The target was the large ribosomal subunit protein uL15/eL18 domain-containing protein from the DPANN group.

Target sequence: MISKTKIKERARRKNNPKIVETVRAAHKNPKWANLARILSGSRKNYSSVNLNEIDKETREGDTVIIVGKVLGNGKISKRVRICAVGFSKEAKEKIKNVKGEAVSILEEININNKAEGVKIIK

Starting minibinder sequence: HHHEEELEEALFEAAENGPEPFRNMASFLRGGIRIRRRRMRERQASGEDSAEVEAEFRAEVRELMREFLADFREELRRHLAAQ

This is the structural model for those sequences.
């Protein structure tokens, strides 16, 4: 009989290997430990965040982390680096149009090992 | 041409060592360059032609620098107008 722990590990790996890789990278780095905890939680707690909300909570040149998917509804008028689990096509286009950046959370962890200048939008 | 490149580098360094919002602008540019440098290295490790990938990286950085300079000039103009 397969253990409950092994079944859980298999289910998580099957569902989204990119999230698993991101959690592992964040966990290895003490500066990213709080994000690792948030990412490792239930995926139902991930959110879809509209560009309008990101625009309200950011300033020009900010780097922000979205634990979830960024949707293209609303307007973004600022050059912001948005790090997320995923982006709709419309969101990517609107971000690029204002010379912002849409990147994966994993990419940000890999180039910002001190976790400097990032904020999480829930 | 050579003189412009030295001026561009000096402005970036001044922003990095300057007050807000200039530091935030410089931080944004530096992060963008780091992301693209890592992507270049991953492409080279995967077997893509190193010279071609490096040329693409340099072009991307040049565009990022152009965007930074536009923002820098506009913010400096606002700063001077407010005095």
């Amino acid at each position: 009989m397969i253990s409950k722990t092994k079944i859980k590990e298999r289910a998580r790996r099957k569902n989204n290997p990119k999230i698993v890789e991101t959690v592992r990278a964040a966990h290895k780095n003490p500066k990213w430990a709080n994000l690792a905890r948030i990412l490792s939680g239930s995926r139902k707690n991930y959110s879809s965040v509209n560009l309008n909300e990101i625009d309200k909570e950011t300033r020009e040149g900010d780097t922000v982390i979205i634990v979830g998917k960024v949707l293209g509804n609303g307007k973004i008028s600022k050059r912001v680096r948005i790090c997320a689990v995923g982006f709709s096509k419309e969101a990517k286009e609107k971000i690029k149009n204002v010379k912002g950046e849409a990147v994966s959370i994993l990419e940000e962890i890999n180039i910002n090992n001190k976790a400097e200048g990032v904020k999480i939008i829930k | 041409h050579h003189h412009e490149e030295e001026l561009e580098e000096a402005l970036f360094e001044a922003a990095e060592n300057g007050p807000e919002p200039f530091r935030n602008m410089a931080s944004f540019l530096r992060g963008g360059i780091r992301i693209r440098r890592r992507r270049m290295r991953e492409r080279q490790a995967s077997g893509e032609d190193s010279a071609e990938v490096e040329a693409e990286f340099r072009a991307e950085v040049r565009e990022l620098m152009r965007e930074f300079l536009a923002d820098f000039r506009e913010e400096l103009r606002r700063h001077l107008a407010a005095q």

All structures and binding outcomes were computational predictions, not measurements.

The first design, Phe28Leu, was predicted to be a far worse binder than the starting sequence, which remained the template for further mutation. Phe28, in binder helix 2, had rested against target Gly61, Arg79, Val80, Arg81, Gly100 and Glu101, with a backbone hydrogen bond to Arg81. The variant could not be placed reliably on the target, suggesting that leucine filled this site less well than the flat phenyl ring.

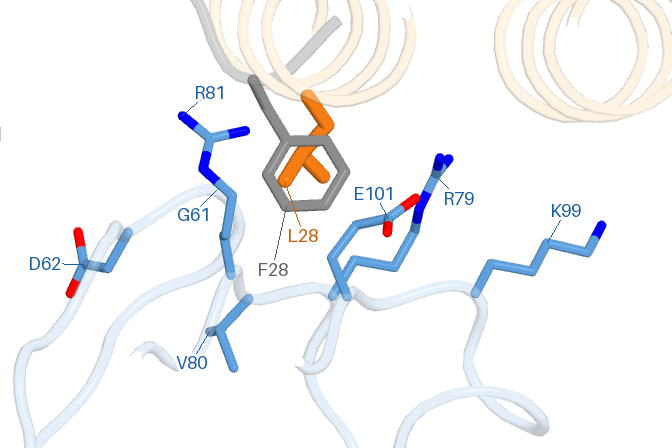
Phe28Leu near target Gly61, Arg79, Val80, Arg81 and Glu101, with the old side chain gray, the new one orange and the target residues blue. Only one of the repeated predictions is pictured each time, with dashes for its possible hydrogen bonds; the description keeps to bonds found in a majority of the models.

Predicted binding was improved in the Asp71Ser design. In binder helix 3, Asp71 had formed a salt bridge with target Arg79 but lay close to the like charge of target Glu60. Serine hydrogen-bonded to Arg79, probably preserving a useful contact while relieving the repulsion. This design became the template.

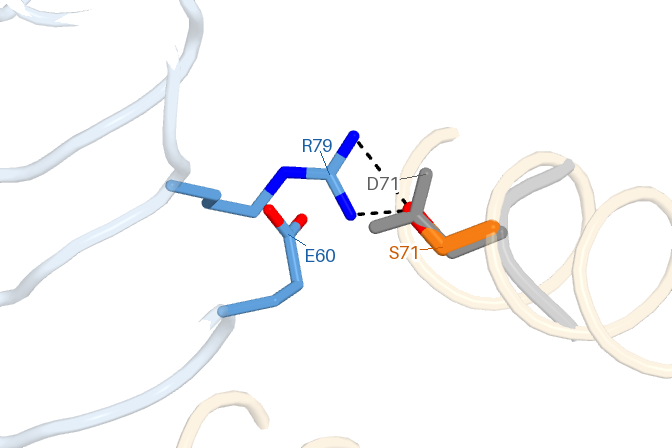
Asp71Ser with target Glu60 and Arg79.

For Arg34Leu, modelled binding stayed about level with the template, and the mutation was not kept. Both side chains lay against target Ile111 from helix 2, so this contact appeared to need a hydrocarbon surface more than a charge.

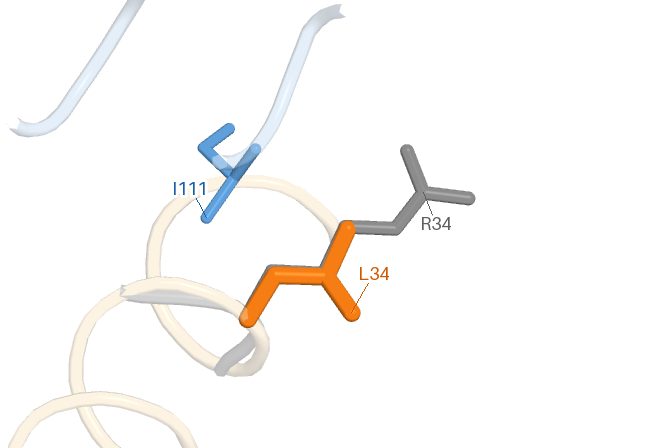
Arg34Leu beside target Ile111.

With Gly31Tyr, the binder's predicted hold on the target loosened greatly. Gly31, in helix 2, had only grazed target Arg81 and Ile111, and the variant gave no dependable complex. The large ring may have been hard to accommodate in this template.

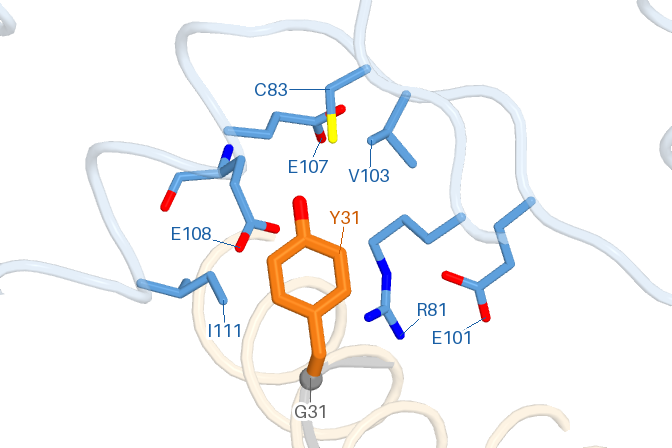
Gly31Tyr overlaid on the template's pose, near target Arg81, Val103 and Ile111.

Leu64Ala/Glu67Gln left predicted affinity essentially as it was and was not adopted. In helix 3, alanine gave up a marginal contact with target Glu101, while glutamine stayed against target Lys99 without the earlier backbone hydrogen bond to target Arg79. Neither lost contact seemed essential.

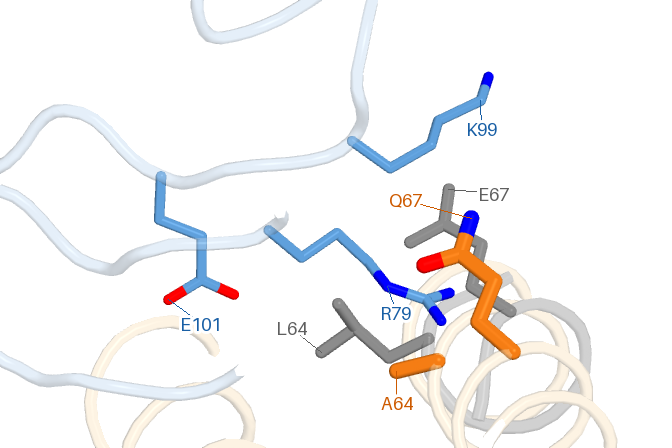
Leu64Ala/Glu67Gln with target Arg79, Lys99 and Glu101.

Carrying Phe28His, the binder was severely impaired in predicted binding relative to the template. No reliable binding mode emerged. Histidine is aromatic but smaller and more polar than phenylalanine, and presumably matched the surface around target Gly61 and Val80 poorly.

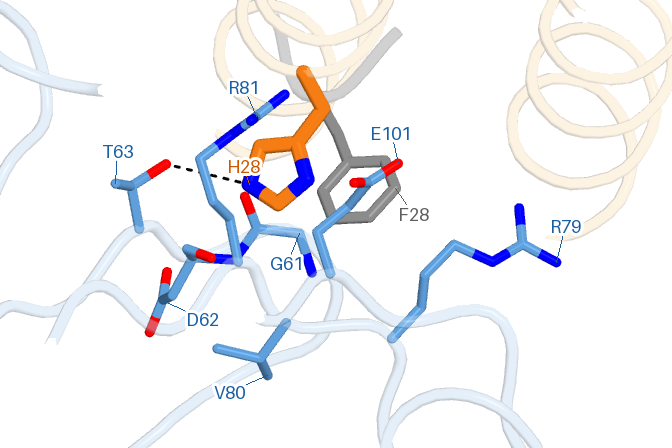
Phe28His among target Gly61, Arg79, Val80 and Arg81.

The Asn24Arg/Arg36His design was predicted to bind better than the template and replaced it. In helix 2, Arg24 kept the asparagine's contact with target Gly61 and its hydrogen bond to the backbone of target Glu60. It also turned a hydrogen bond with target Asp62 into a salt bridge and lay against target Arg59 despite their like charges. His36 hydrogen-bonded to target Glu101 in place of a salt bridge. Elsewhere, binder Glu63 gained a salt bridge to target Lys99, and binder Glu67 traded its backbone hydrogen bond to target Arg79 for packing. Charge pairing with the acidic loop plausibly helped, but neither mutation was tested alone.

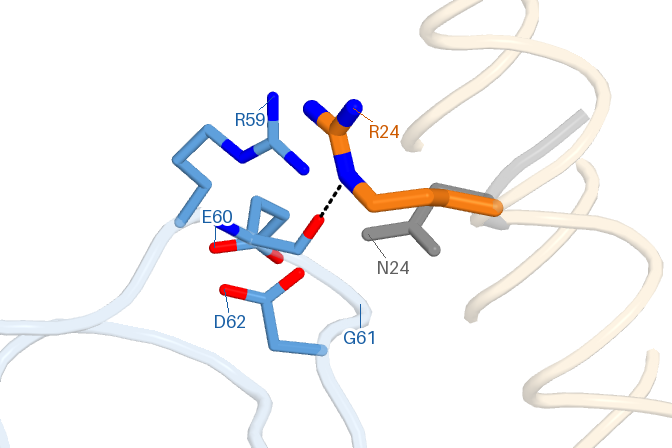
Asn24Arg with target Arg59, Glu60, Gly61 and Asp62.

Computed binding was strongly impaired in the Asn17Gly/Phe28Met/Glu67Asp design, which had no well-defined position on the target. Asn17, in helix 1, had made no consistent contact, whereas Glu67 had touched target Arg79 and Lys99. Loss of the Phe28 ring was a likely cause given the earlier results, although glycine and aspartate can also destabilize helices.

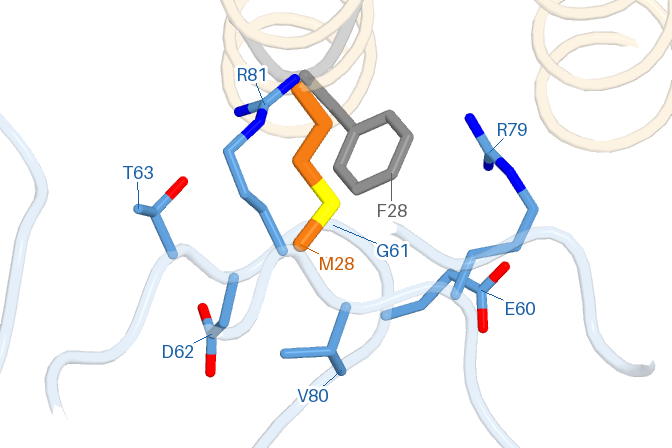
Phe28Met overlaid on the template's pose, near target Gly61, Arg79, Val80 and Arg81.

For Glu63Asp, predicted binding persisted nearly unchanged, and the template was retained. The shorter side chain in helix 3 lost the salt bridge to target Lys99, implying that this ion pair contributed little.

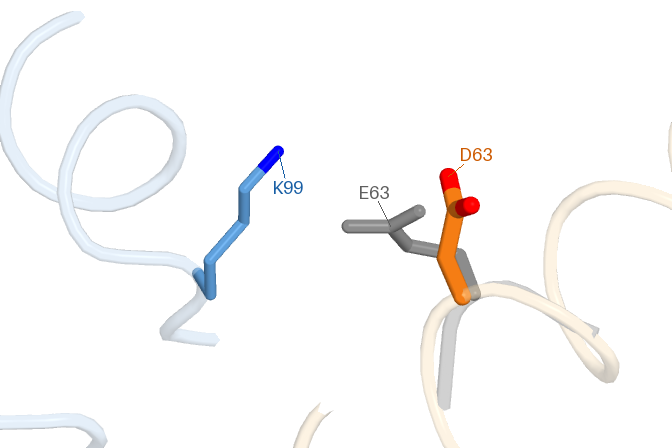
Glu63Asp near target Lys99.

With Phe28Trp, the modelled grip on the target weakened sharply. Tryptophan preserved contact with target Gly61, Arg81 and Glu101, including the backbone hydrogen bond to Arg81, but lost Arg79, Val80 and Gly100. Binder Arg24 no longer rested on target Arg59, while binder Arg39 gained a hydrogen bond to the backbone of target Ala102. The site seemed to favor the particular shape of phenylalanine over greater aromatic bulk.

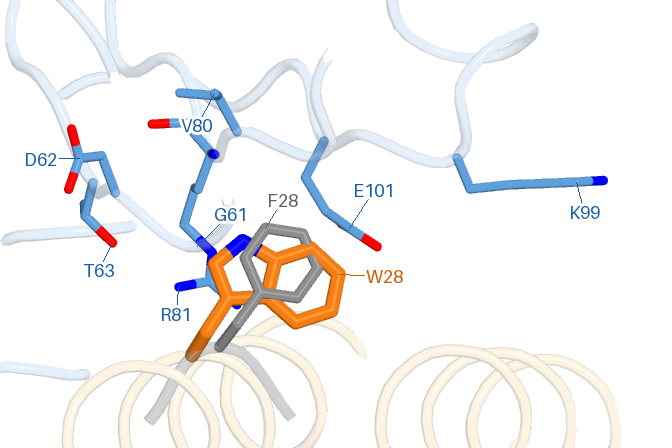
Phe28Trp among target Gly61, Val80, Arg81 and Glu101.

Ser27Arg/Arg30Lys/Gly31Tyr improved predicted affinity and was carried forward. These helix 2 positions had made little or no contact with the target. Arg27 now lay against target Glu116 and Gly117, and Lys30 formed a salt bridge with Glu116. Tyr31 packed against target Arg81, Ile111, Asn112 and Glu116, hydrogen-bonding to the last two.

Other contacts shifted too. Binder Ile35 exchanged target Arg81 for Glu107, binder Arg39 hydrogen-bonded to the backbone of target Ala102, and binder Glu42 approached the like-charged Glu107. The hydrogen bonds from binder Phe28 to target Arg81 and from binder Ser71 to target Arg79 disappeared. Since Gly31Tyr alone had fared very badly on an earlier template, the tyrosine apparently depended on its context, perhaps its new neighbors or the intervening Asn24Arg/Arg36His.

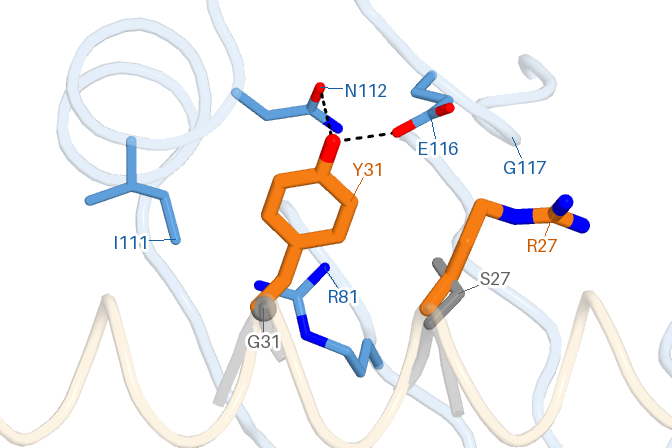
Ser27Arg/Gly31Tyr with target Arg81, Ile111, Asn112, Glu116 and Gly117.

Carrying Arg38Tyr, the binder was about equal to the new template in expected binding. In helix 2, tyrosine kept the arginine's packing against target Asn110 and Ile111, reached target Glu107 and hydrogen-bonded to Asn110. Binder Phe28 lost contact with target Glu101, and binder Glu42 no longer lay near Glu107. These exchanges brought no net benefit, and Arg38 was retained.

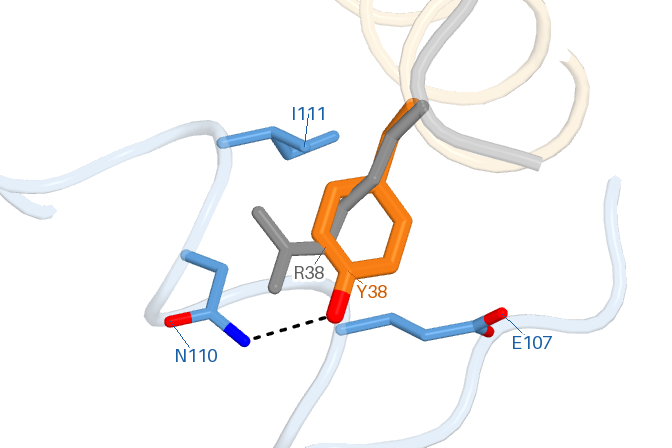
Arg38Tyr with target Glu107, Asn110 and Ile111.

The Ile35Leu/Arg38Tyr design was predicted to be about as good a binder as the template and was set aside. Leu35, in helix 2, kept the isoleucine's contacts with target Val103, Glu107 and Ile111 and added Glu101, while Tyr38 behaved as before. Binder Glu42 again parted from Glu107, and binder Glu63 lost its packing against target Lys99. Added contacts thus did not guarantee a better design.

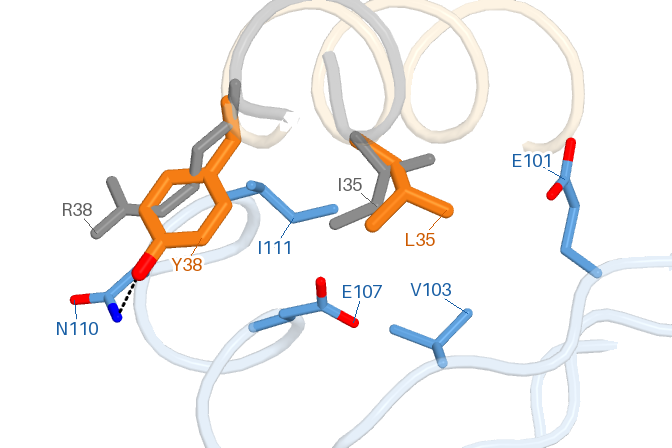
Ile35Leu/Arg38Tyr with target Glu101, Val103, Glu107, Asn110 and Ile111.

Predicted binding was essentially unchanged with Ile35Leu alone, so the template stood. Leucine covered the same target residues as isoleucine, Val103, Glu107 and Ile111, although binder Tyr31 lost contact with target Arg81. This largely hydrophobic patch appeared to accept either branched side chain.

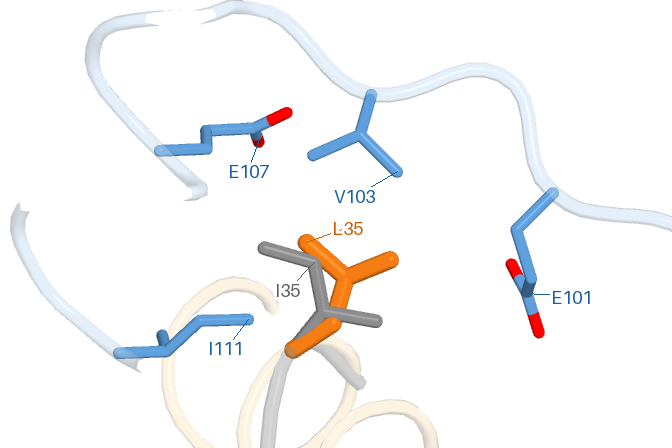
Ile35Leu with target Glu101, Val103, Glu107 and Ile111.

For Arg38Gln/Leu64Glu/Glu67Asp, computed binding deteriorated greatly, and no trustworthy complex was obtained. Arg38 had rested on target Asn110 and Ile111, Leu64 had brushed target Glu101, and Glu67 had lain against target Arg79. A new negative charge near Glu101 or poorer packing could have been responsible. Glu67Asp had now appeared in two very poor designs, but never in isolation.

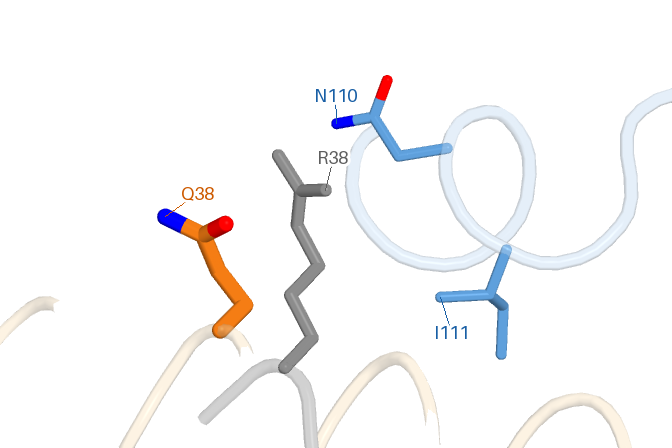
Arg38Gln overlaid on the template's pose, beside target Asn110 and Ile111.

With Arg27Lys/Arg39Met/Glu60Lys, the binder's predicted hold became far looser, and its placement was uncertain. Arg27 had contacted target Glu116 and Gly117. Methionine could reproduce neither the salt bridge from Arg39 to target Glu107 nor its hydrogen bond to the backbone of target Ala102. Binder Glu60, in helix 3, had paired with target Lys96, which a lysine would tend to repel. Disrupted charge pairing was a reasonable explanation, though the individual effects could not be separated.

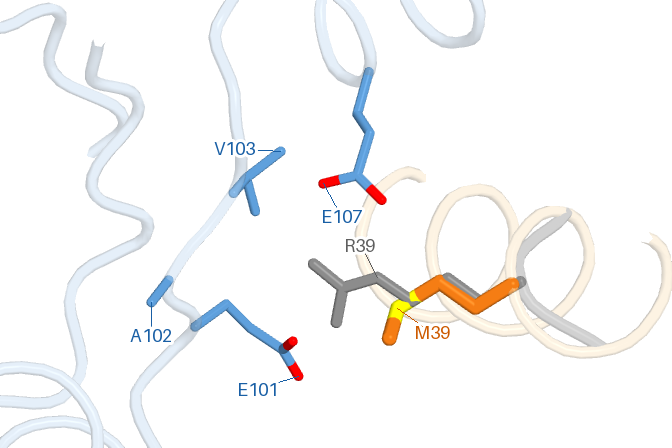
Arg39Met overlaid on the template's pose, near target Glu101, Ala102, Val103 and Glu107.

Lys30Phe/Ile35Met weakened predicted affinity. Phe30 forfeited the salt bridge to target Glu116 and found no stable contact, while Met35 kept target Val103 and Ile111 but exchanged Glu107 for Glu101. Binder Tyr31 lost contact with target Arg81, and binder Glu16 paired with target Lys114 while nearing the like-charged Glu116. The missing Lys30 salt bridge may have mattered, but an effect of the methionine was not excluded.

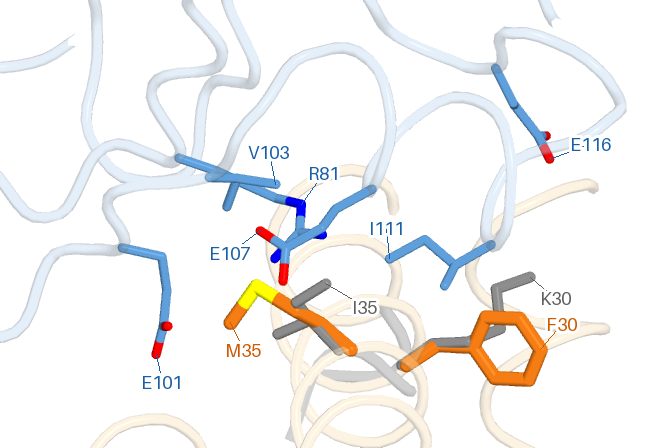
Lys30Phe/Ile35Met with target Glu101, Val103, Glu107, Ile111 and Glu116.

Carrying Leu7Arg/Gly32Ser/Glu42Gln, the binder was about unchanged in modelled binding, and the mutations were not kept. Position 7, in helix 1, made no lasting target contact with either residue. In helix 2, Ser32 met target Glu101 where glycine had skimmed target Arg81, and Gln42 removed the like charge near target Glu107. Any benefit may have been offset, as binder Glu60 lost its salt bridge to target Lys96, and binder Tyr31 and Glu63 lost packing against target Arg81 and Lys99, respectively.

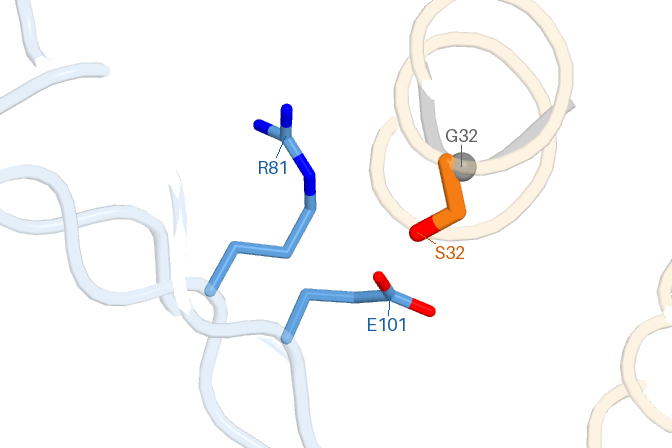
Gly32Ser with target Arg81 and Glu101.

The best design overall was Asn24Arg/Ser27Arg/Arg30Lys/Gly31Tyr/Arg36His/Asp71Ser. It had a confidently modelled interface and was predicted to bind far better than the starting sequence.

Final sequence: HHHEEELEEALFEAAENGPEPFRRMARFLKYGIRIHRRRMRERQASGEDSAEVEAEFRAEVRELMREFLASFREELRRHLAAQ

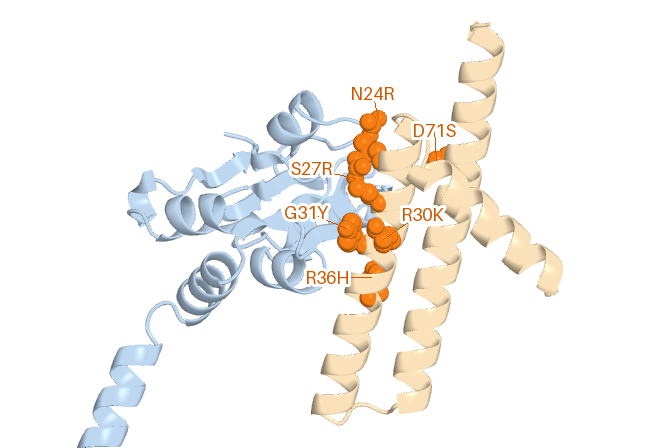
The final complex, with the target pale blue, the binder pale orange and the side chains that differ from the start as orange spheres.

Taken together, the predictions favored an interface carried by binder helix 2, with phenylalanine at position 28 against target Gly61 and Arg79 to Arg81, and isoleucine or leucine at 35 against target Val103 and Ile111. They favored Arg24 at target Asp62 jointly with His36 at target Glu101, and Arg27, Lys30 and Tyr31 as a group around target Glu116. In helix 3, neutral serine was preferred to aspartate at 71, near target Glu60. Binder position 34 tolerated leucine, 38 tolerated tyrosine, and the salt bridge from 63 was dispensable.

The predictions argued against leucine, histidine or tryptophan at binder position 28, and against introducing Tyr31 without its accompanying mutations. Less certainly, because the evidence came from combined mutations, they favored keeping the salt bridges of binder Lys30, Arg39 and Glu60 and avoiding methionine at 28, glutamate at 64 and aspartate at 67.